Near one edge of this site sits a histidine from the HEXXH motif, the zinc-binding signature of many metalloproteases. The target is Zn-dependent protease-protein from Bacilli, and the binder is an 84-residue helical minibinder. Structures and outcomes alike are computed: each predicted effect on binding reflects how a structure prediction model judges the interface, and nothing here is measured.

Target sequence: MYKINIIRSDSVYKNILKTPLNDRDSIFTKEILVPFKKKFEVQQIPIHNDAKQTMSAIQFLDAFQKSPKDLRMSDQMSIQYLNNDFWSNCEKYLKVAIDQFANYSISSQVSNYHFTVLLGDSQKPLMYLNKNRGGDGGIPGYIMIYLVPSTSTINSMKSLIAHEVNHNMRYQYIDWDGGSLIELIIAEGLAETM

Starting binder sequence: MKDDDEFEKKLEKLLDKLAKDDDLTPDEALEDITTFLEELYESDDDDSDEKAEKIFRELKKYVKKTDNPFLRIFLNILKIVFGS

This is the structural model for those sequences.
């Protein structure tokens, strides 16, 4: 038996919009990064960064996301796509995708899933070249999706979640070593064959 | 990327810079990684999966010699871009 913990990014973005620029990263860290702390630890990406020559989780995510400091009132339309029905549908898609593995006698090895969807920035190459969507489901129990909301990308959520759940389930049975590049590359190759 | 020799030279140049440039900032590293991947996407050929695998292999060699945070970030970006 497992639980799905939805981190409502729409609520976080609404709070950020009401917050002075210099305080926004703190809210994002507390409300988004801390719930995903174990994911970033496995990926060896620090949530906080004071050293030259290293990249924090916010800096890493800014390759894909609408940065907290760049969020504007005009982004309210995108945030509104992430409504109650959207999150309810995502939870349904997650449950269906995870439970389908029971048909192959494969059960969830984690008791808690953490899931969120972050606003993608359509001006960033890693988003617009990748159909304004992406996902990171390779760390057991953690699924993070990047999405530039539109009718098209919202309609793709079922297949996108199924894809990321497939990665997540594989890595629950294949040892994950976030510090070993060789083992990570081998795991990626195996994920493409399932 | 127009041919395998040009692609390999650009990749090696990027990995050397990420591993060795003491003055490289996180924003500069991200821009360099992003620009390289954007050029790969724009080459519009059927061998992008093959090139992604070559990037993984070369990155592995660099990480074994030098465990650098920017190289780890590149790997995580590759997973998002080519693993989705």
């Amino acid at each position: 038996m497992y639980k799905i913990n939805i981190i409502r990014s729409d609520s976080v973005y609404k709070n950020i919009l009401k917050t002075p620029l210099n305080d926004r990263d703190s809210i994002f860290t507390k409300e988004i990064l801390v719930p995903f702390k174990k994911k970033f630890e496995v990926q060896q990406i620090p949530i906080h960064n004071d050293a030259k020559q290293t990249m924090s989780a916010i800096q890493f995510l800014d390759a894909f996301q609408k940065s907290p400091k760049d969020l504007r009132m005009s982004d309210q339309m995108s945030i509104q796509y992430l409504n109650n029905d959207f999150w309810s549908n995502c939870e349904k898609y997650l449950k269906v995708a995870i439970d389908q593995f029971a048909n192959y006698s494969i059960s969830s090895q984690v008791s808690n899933y953490h899931f969120t969807v972050l606003l993608g920035d359509s001006q960033k190459p890693l988003m617009y070249l990748n159909k304004n969507r992406g996902g990171d489901g390779g760390i057991p129990g953690y699924i993070m999706i990047y999405l530039v909301p539109s009718t098209s990308t919202i309609n793709s959520m079922k297949s996108l979640i199924a894809h990321e759940v497939n990665h997540n389930m594989r890595y629950q049975y294949i040892d994950w070593d976030g510090g070993s590049l060789i083992e990570l590359i081998i795991a990626e190759g195996l994920a493409e064959t399932m | 990327m127009k041919d395998d020799d040009e692609f390999e030279k650009k990749l090696e140049k990027l990995l050397d810079k990420l591993a060795k440039d003491d003055d490289l900032t996180p924003d500069e590293a991200l821009e360099d990684i992003t620009t390289f991947l954007e050029e790969l996407y724009e080459s519009d050929d059927d061998d992008s999966d093959e090139k992604a695998e070559k990037i993984f292999r070369e990155l592995k060699k660099y990480v074994k010699k030098t465990d650098n945070p920017f190289l780890r970030i590149f790997l995580n970006i590759l997973k998002i871009v080519f693993g989705s």

That histidine is the target's His167. Around it the target offers a largely apolar surface: Phe60, Ala63 and Phe64 on one helix, Pro125, Leu126 and Leu129 on another, and Met55 and Trp176 on loops. Polar groups at Gln43, Gln44, Gln53 and Asp177 fringe it. The starting binder covers this surface mainly with its helices 2 and 4. It is the first incumbent, and each variant below is compared with the incumbent of its moment.

## Lys60Glu

If Lys60Glu, on the binder's helix 3, were adopted, would it be worth keeping for binding purposes?

Not especially; predicted binding is about the same, and the starting design stays the incumbent. Lys60 only grazes the target's Leu181, and Glu60 has no steady contact at all. Reversing the charge probably matters little here because the side chain has so little to lose.

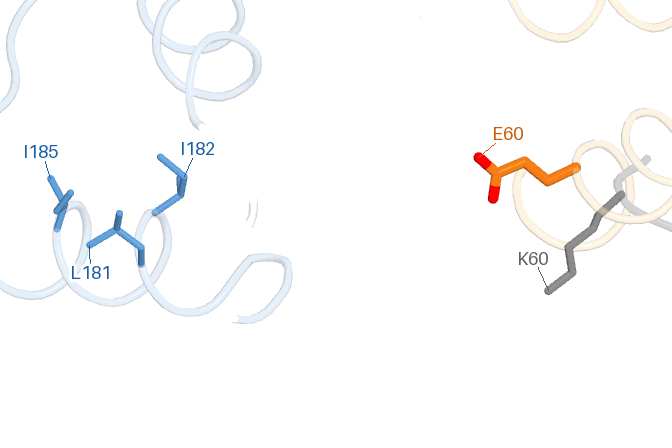
Close-up of Lys60Glu in the binder, old side chain gray and new one orange, with target residues Leu181, Ile182 and Ile185 in blue. Only one of the repeated predictions is pictured each time, with dashes for its possible hydrogen bonds; some don't hold up in repeat predictions, and the text doesn't count them.

## Thr34Ile + Phe56Pro + Leu59Ile + Ile80Asp

What does this four-part variant, spread over helices 2, 3 and 4, do to predicted affinity for the target?

It reduces it, by a large margin, so the incumbent stands. Before the change, Thr34 packs against the target's Pro125, and Ile80 lies against Phe60, Phe64, Asp136 and Tyr146; Phe56 and Leu59 touch nothing steadily. Afterwards the model settles on no reliable arrangement, so new contacts cannot be read. Asp80 is a plausible contributor, since it puts a charge among aromatic rings and near the target's own Asp136, but the four substitutions cannot be separated.

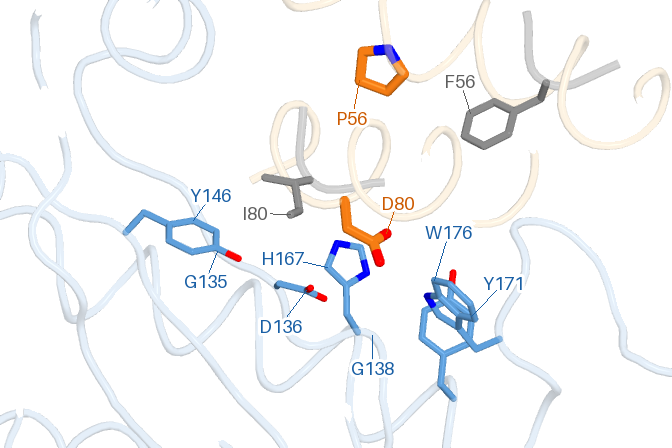
Close-up of Ile80Asp and Phe56Pro, with target residues Gly135, Asp136, Gly138, Tyr146, His167, Tyr171 and Trp176.

## Leu24Tyr + Asn68Ser + Arg72Pro + Ile77Phe

Is the effect of this variant on predicted affinity positive, negative or null?

Negative, and strongly so; the starting design remains the incumbent. In it, Leu24 makes a backbone hydrogen bond to the target's Gln53, Arg72 packs against Gln44, and Ile77 sits against Phe60 and Phe64, while Asn68 has no steady contact. The variant yields no trustworthy pose. Proline fits poorly inside a helix, so Arg72Pro may disturb helix 4, though nothing here isolates it.

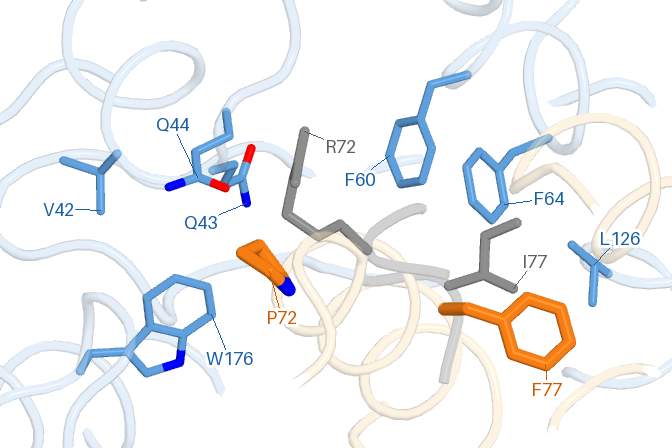
Close-up of Ile77Phe and Arg72Pro, with target residues Val42, Gln43, Gln44, Phe60, Phe64, Leu126 and Trp176.

## Arg72Leu

Would you expect Arg72Leu, on helix 4, to destabilise the binder–target complex?

No, predicted complex stability stays about the same, and the incumbent does not change. Arg72 packs against the target's Gln44, and so does Leu72. The likely inference is that this contact depends more on side-chain bulk than on positive charge, at least in the starting design.

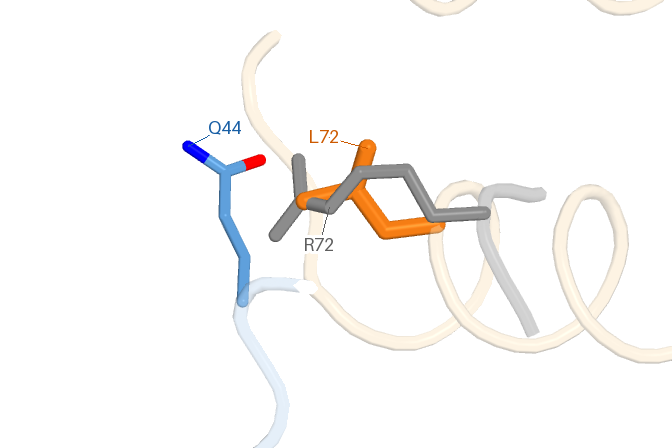
Close-up of Arg72Leu, with target residue Gln44.

## Leu24Ile + Pro26Glu + Leu30Tyr + Val81Ile

Is this variant worse at binding the target than the incumbent?

Yes, it is predicted to be far worse, and it is set aside. Glu26 gains hydrogen bonds to the target's Gln59 and to the backbone of Met55, and still packs on Met55. Yet Leu24's backbone hydrogen bond to Gln53 disappears, Tyr30 keeps Ala63 but leaves Met55, and Phe70 loses both Gln53 and Met55. Near Leu126, Ile81 holds its contact and Ile77 gains one, while Leu37 drops out. Perhaps the new polar bonds do not repay the apolar contact lost around Met55; no single substitution can be blamed.

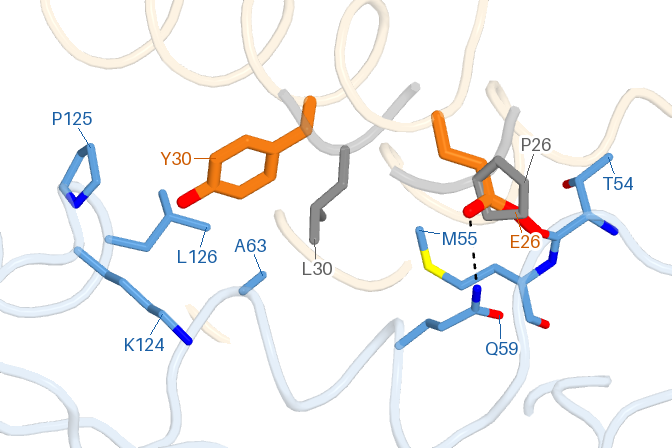
Close-up of Pro26Glu and Leu30Tyr, with target residues Thr54, Met55, Gln59, Ala63, Lys124, Pro125 and Leu126.

## Asp23Ser

If Asp23Ser, in the loop before helix 2, were adopted, would it be worth keeping for binding purposes?

Not especially; predicted binding hardly moves, and the starting design is still the incumbent. Asp23 lightly touches the target's Lys52 and Gln53, and Ser23 lightly touches Gln53 alone. Losing a negative charge near Lys52 might be expected to cost something, but the contact is probably too slight to count.

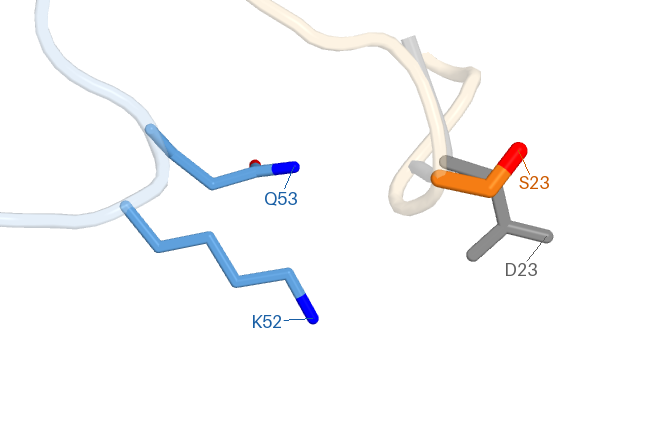
Close-up of Asp23Ser, with target residues Lys52 and Gln53.

## Asp22Glu

What does Asp22Glu, in the same loop, do to predicted affinity for the target?

It leaves it about where it was, so the incumbent stays. Residue 22 makes a backbone hydrogen bond to the target's Gln53 before and after. Because the binder's backbone makes that bond, and the charge is unchanged, a slightly longer side chain plausibly has little effect. On helix 4, Val81 loses its packing on Leu126 without a visible penalty.

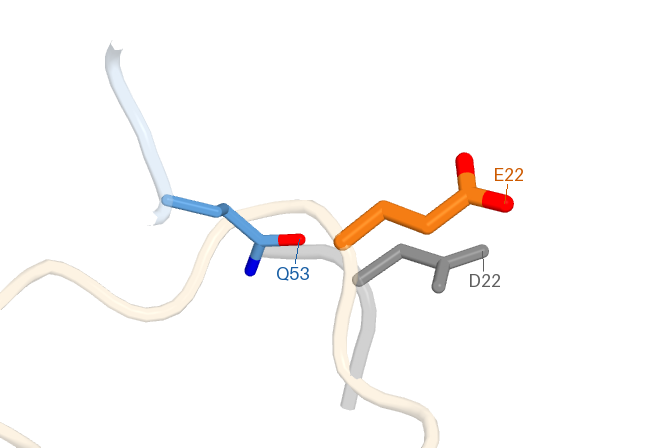
Close-up of Asp22Glu, with target residue Gln53.

## Thr34Tyr

Is the effect of Thr34Tyr, on helix 2, on predicted affinity positive, negative or null?

Negative; the variant ranks worse and is not carried forward. Locally it looks richer: Thr34 packs only on the target's Pro125, whereas Tyr34 packs on Ala63, Pro125 and Leu126 and hydrogen-bonds to the backbone of Ala63. Elsewhere, Lys79 lets go of Trp176 and Val81 of Leu126. The larger side chain may be accommodated at the expense of helix 4, but the contacts do not settle the matter.

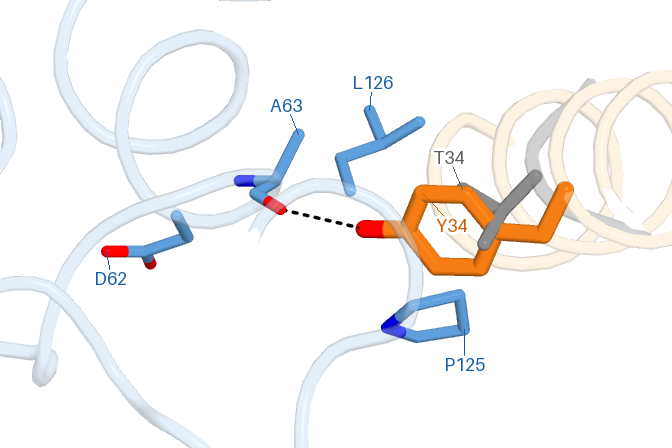
Close-up of Thr34Tyr, with target residues Asp62, Ala63, Pro125 and Leu126.

## Asn76Tyr

Would you expect Asn76Tyr, on helix 4, to destabilise the binder–target complex?

No, the complex is predicted to be stabilised, and this variant becomes the new incumbent. Asn76 hydrogen-bonds to the backbone of the target's Gln43 and packs on Gln43 and Phe60. Tyr76 keeps all of that and adds Ile45 and Trp176, while Ile80 loses Phe60 and Val81 loses Leu126. The likely gain is a broad aromatic ring on a partly aromatic surface, with a polar group still available.

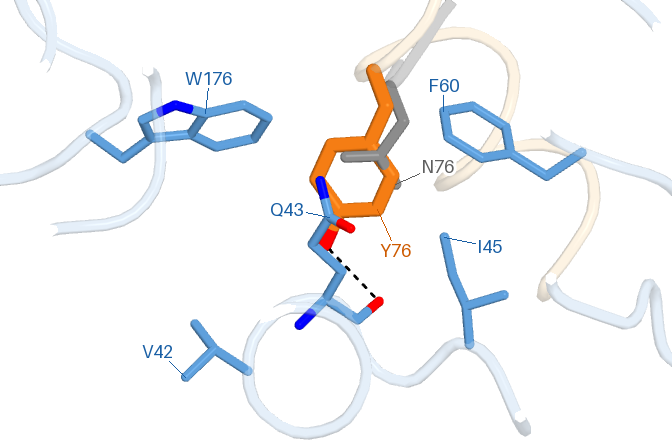
Close-up of Asn76Tyr, with target residues Val42, Gln43, Ile45, Phe60 and Trp176.

## Tyr41Phe + Asp67Ser + Arg72Ala + Ile80Val

Is this variant worse at binding the target than the incumbent, which now carries Tyr76?

Yes, it is predicted to be worse, and the Tyr76 design is retained. Phe41 still packs on the target's Leu129. Ala72, however, gives up Arg72's packing on Gln44 and its hydrogen bond to that residue's backbone, and Ser67 loses a light touch on Gln44. Val80 keeps Phe64 and Tyr146 but trades Asp136 for Gly134. Tyr76 also loses its hydrogen bond to Gln43, though Pro26 gains Gln53 and Val81 gains Leu126. Shorter side chains probably leave the Gln44 edge undercovered, but the four changes arrive together.

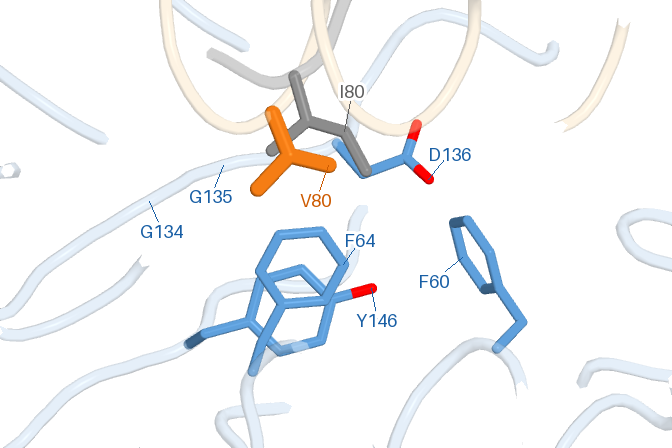
Close-up of Ile80Val, with target residues Phe60, Phe64, Gly134, Gly135, Asp136 and Tyr146.

## Asp22Glu + Leu37Ile + Phe70Ile + Val81Asp

If this variant were adopted, would it be worth keeping for binding purposes?

No, predicted binding declines sharply with it, and the incumbent is unchanged. There, Asp22 bonds through its backbone to the target's Gln53, Leu37 packs on Leu126, Phe70 packs on Met55, and Val81 brushes Phe64 and Leu126. The model finds no dependable pose for the replacement. Asp81 is one suspect, as it would set a charge beside apolar side chains, but the loss cannot be assigned to it alone.

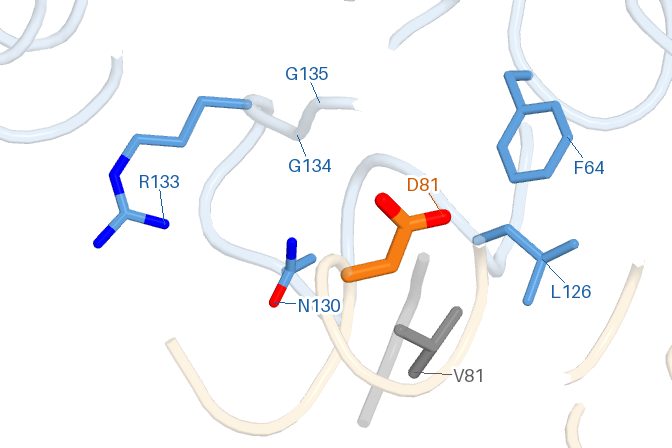
Close-up of Val81Asp, with target residues Phe64, Leu126, Asn130, Arg133, Gly134 and Gly135.

## Ile73Ala

What does Ile73Ala, on helix 4, do to predicted affinity for the target?

It raises it, and the variant becomes the incumbent. Ile73 packs on the target's Ile45, Met55 and Phe60; Ala73 gives up Ile45 but keeps the other two, and Ile80 regains Phe60. A smaller side chain may relieve crowding and let its neighbours sit better, which would explain a gain from removing apolar bulk.

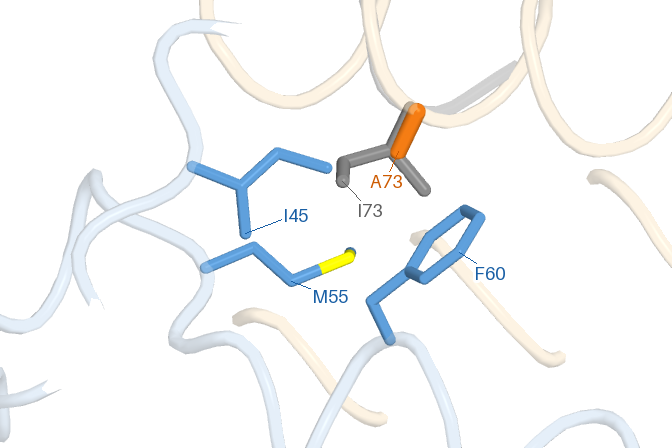
Close-up of Ile73Ala, with target residues Ile45, Met55 and Phe60.

## Ala29Leu

Is the effect of Ala29Leu, on helix 2, on predicted affinity positive, negative or null?

Negative, by a large margin, so the Ala73 design stays the incumbent. Ala29 has no steady contact, while Leu29 packs on the target's Met55. Meanwhile Phe70 loses Met55, and Arg72 hydrogen-bonds to the side chain of Gln44 instead of its backbone. The added bulk probably competes with Phe70 for Met55, although these shifts look small beside so large a predicted drop.

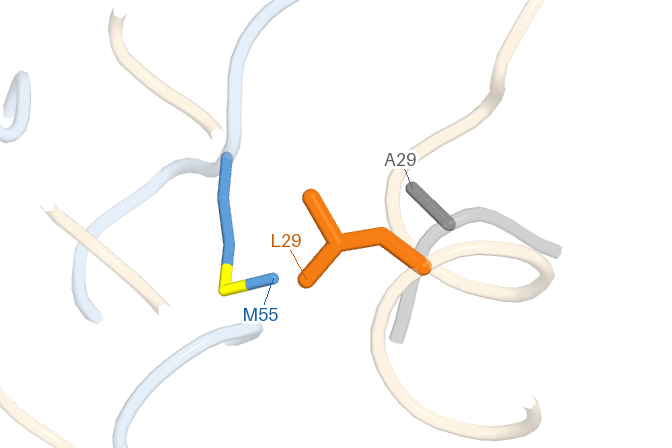
Close-up of Ala29Leu, with target residue Met55.

## Asp22Lys + Pro26Gly + Leu30Asn + Glu38Ala

Would you expect this variant to destabilise the binder–target complex?

No, the complex is predicted to be stabilised, and all four substitutions are carried forward. That is not obvious from the contacts. Lys22 merely touches the target's Gln53, Gly26 only skims Thr54, Met55 and Gln59, and Ala38 keeps Pro125 but loses Leu129 and a hydrogen bond to Tyr128. Asn30 trades Met55 for Ala63 and a hydrogen bond to the backbone of Gln59. Asp27 now packs on Gln59, though close to the like-charged Asp62; Thr34 moves from Pro125 to Ala63, and Ile80 leaves Tyr146. Asn30's polar bond may help, but the set cannot be divided.

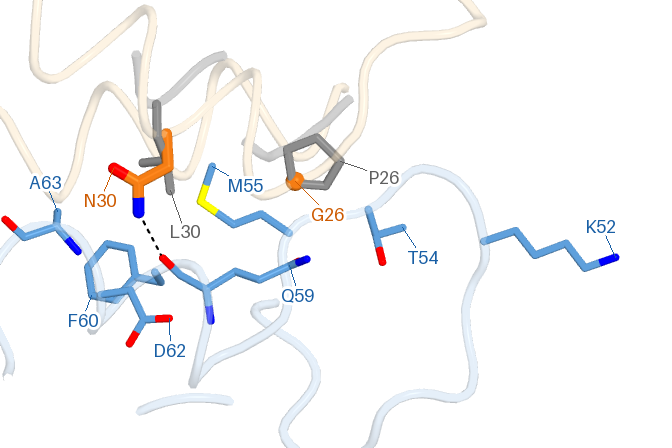
Close-up of Leu30Asn and Pro26Gly, with target residues Lys52, Thr54, Met55, Gln59, Phe60, Asp62 and Ala63.

## Asp3Gln + Leu11Phe + Asp49Glu + Ser84Ile

Is this variant worse at binding the target than the incumbent?

No, it is predicted to be better, and it takes over as the incumbent. Residues 3 and 11 on helix 1 and residue 49 on helix 3 have no steady target contact before or after. At the binder's end, Ser84's backbone hydrogen bond to His163 gives way to one from Ile84's backbone to Tyr171. Lys64 gains a salt bridge with the target's Asp177, while Lys79 loses Trp176. Pairing those opposite charges may contribute, but no substitution can be singled out.

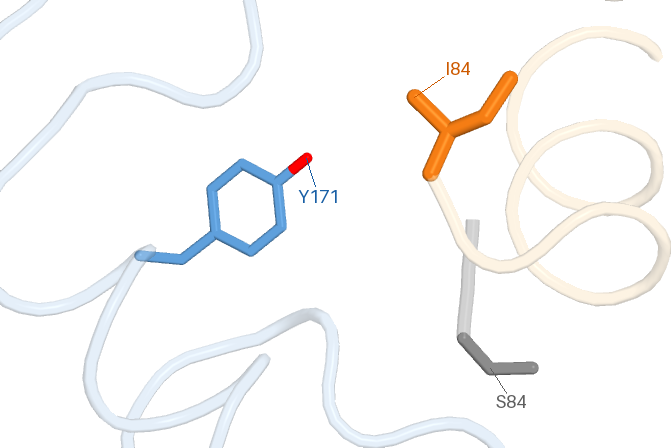
Close-up of Ser84Ile, the old binder laid onto the new pose, with target residue Tyr171.

## Asp23Asn + Gly26Glu + Phe70Lys + Arg72Gln

If this variant were adopted, would it be worth keeping for binding purposes?

No, predicted binding falls steeply with it, and the incumbent holds. Phe70 packs on the target's Gln53, Thr54 and Met55, whereas Lys70 has no steady contact. Gln72 hydrogen-bonds to the side chain of Gln44 but loses the packing and the backbone bond that Arg72 has. Asn23 loses a faint touch on Gln53. Glu26 does pack on Thr54, Met55 and Gln59, and Lys79 regains Trp176, but Asp27 leaves Gln59, moving away from Asp62 as well. Swapping an aromatic ring for a charge beside Met55 is a likely contributor, though not an isolated one.

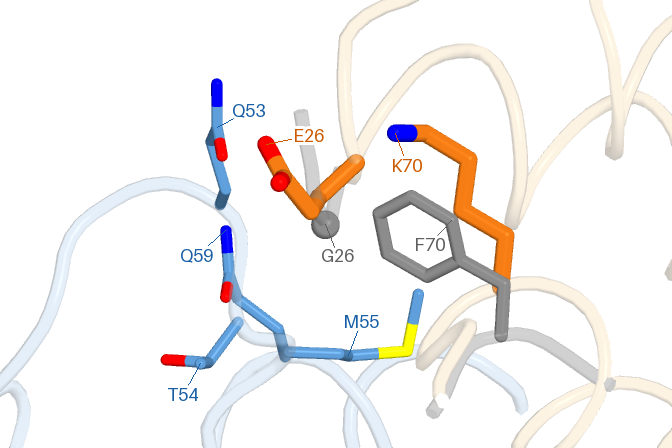
Close-up of Gly26Glu and Phe70Lys, with target residues Gln53, Thr54, Met55 and Gln59.

## Ala29Tyr + Asp67Tyr + Ile80Met + Gly83Ala

What does this variant do to predicted affinity for the target?

It reduces it greatly, so the incumbent remains. Several local contacts improve: Tyr29 packs on the target's Met55, Tyr67 packs on Gln44 and hydrogen-bonds to its backbone, Ala73 gains Phe60, and Ala83 lightly touches His163 as well as His167. Met80 gains Tyr146 but loses Phe60. Along helix 2, Asp27 loses Gln59, Thr34 loses Ala63 and Ala38 loses Pro125. Bulk at position 29 may push that helix out of place, but the other changes could share the blame.

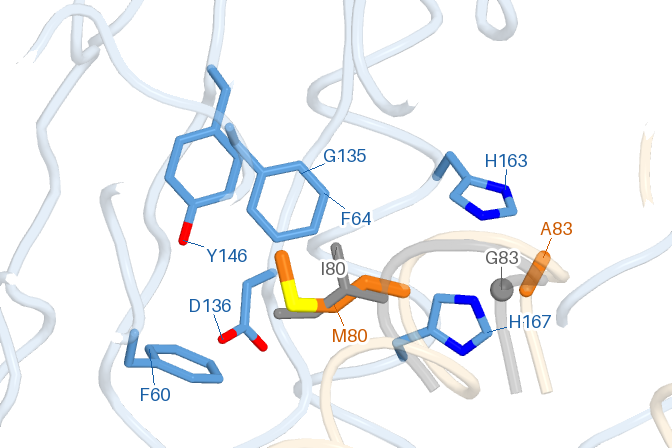
Close-up of Ile80Met and Gly83Ala, with target residues Phe60, Phe64, Gly135, Asp136, Tyr146, His163 and His167.

## Glu53Lys

Is the effect of Glu53Lys, on helix 3, on predicted affinity positive, negative or null?

Null, or very nearly; the incumbent is kept. Neither Glu53 nor Lys53 has a steady contact with the target. Even a full reversal of charge probably matters little when the side chain lies away from the interface.

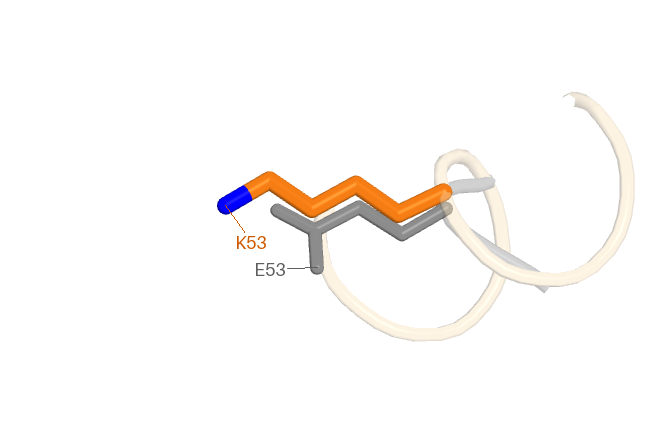
Close-up of Glu53Lys, where no target residue is close enough to be drawn.

## What this target wants from a binder

The best design overall is the variant that brings in Ile84, built on the earlier gains at positions 22, 26, 30, 38, 73 and 76. It is predicted to bind far better than the starting design, though whether it binds in reality is unknown.

Final binder sequence: MKQDDEFEKKFEKLLDKLAKDKDLTGDEANEDITTFLAELYESDDDDSEEKAEKIFRELKKYVKKTDNPFLRAFLYILKIVFGI

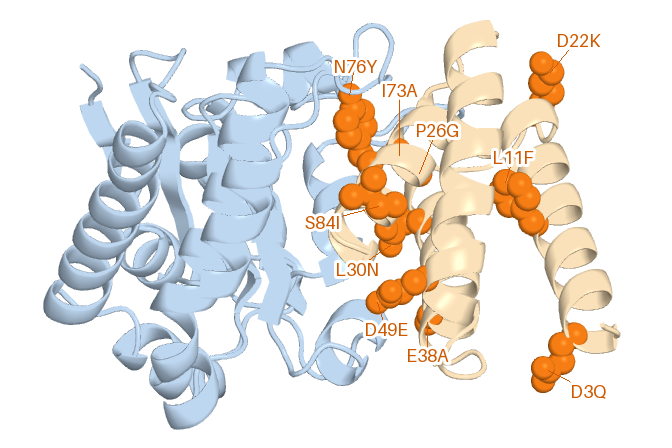
The whole final complex, target pale blue and binder pale orange, with the side chains that differ from the start shown as orange spheres.

The predictions favor a helix 4 that lays apolar and aromatic side chains over the target's Met55, Phe60 and Phe64. Two lessons there come from single substitutions: Tyr suits position 76, against Gln43 and Phe60, and small Ala suits position 73 better than Ile. Phe70, Ile77, Ile80 and Val81 complete the surface. Every replacement tried at these four falls in a losing combination, so keeping them is sensible but not separately proven. At position 72, Leu matches Arg in the starting design, while Pro, Ala and Gln appear only in losing sets; in the final model, Arg72 both packs on Gln44 and hydrogen-bonds to its backbone.

Helix 2 calls for restraint. Ala29 should stay small, since Leu alone is predicted to be costly and Tyr appears in another losing set. Thr34 is favored over Tyr. Gly26, Asn30 and Ala38 arrive together in a winning set, so their separate merits are unknown.

At the rim, Lys60 and Lys64 suit the target's acidic Asp177 in the final model. The neutral result for Lys60Glu comes from the starting design, where Lys60 does not yet reach Asp177, so it may not carry over.

What to avoid, on these predictions, is bulk on helix 2 where it faces Met55 and Ala63. Charges amid the apolar patch and prolines within helices are also poor bets, though they were tried only in combinations. An added contact is no guarantee either: Tyr34 and Leu29 both gain contacts and still rank lower.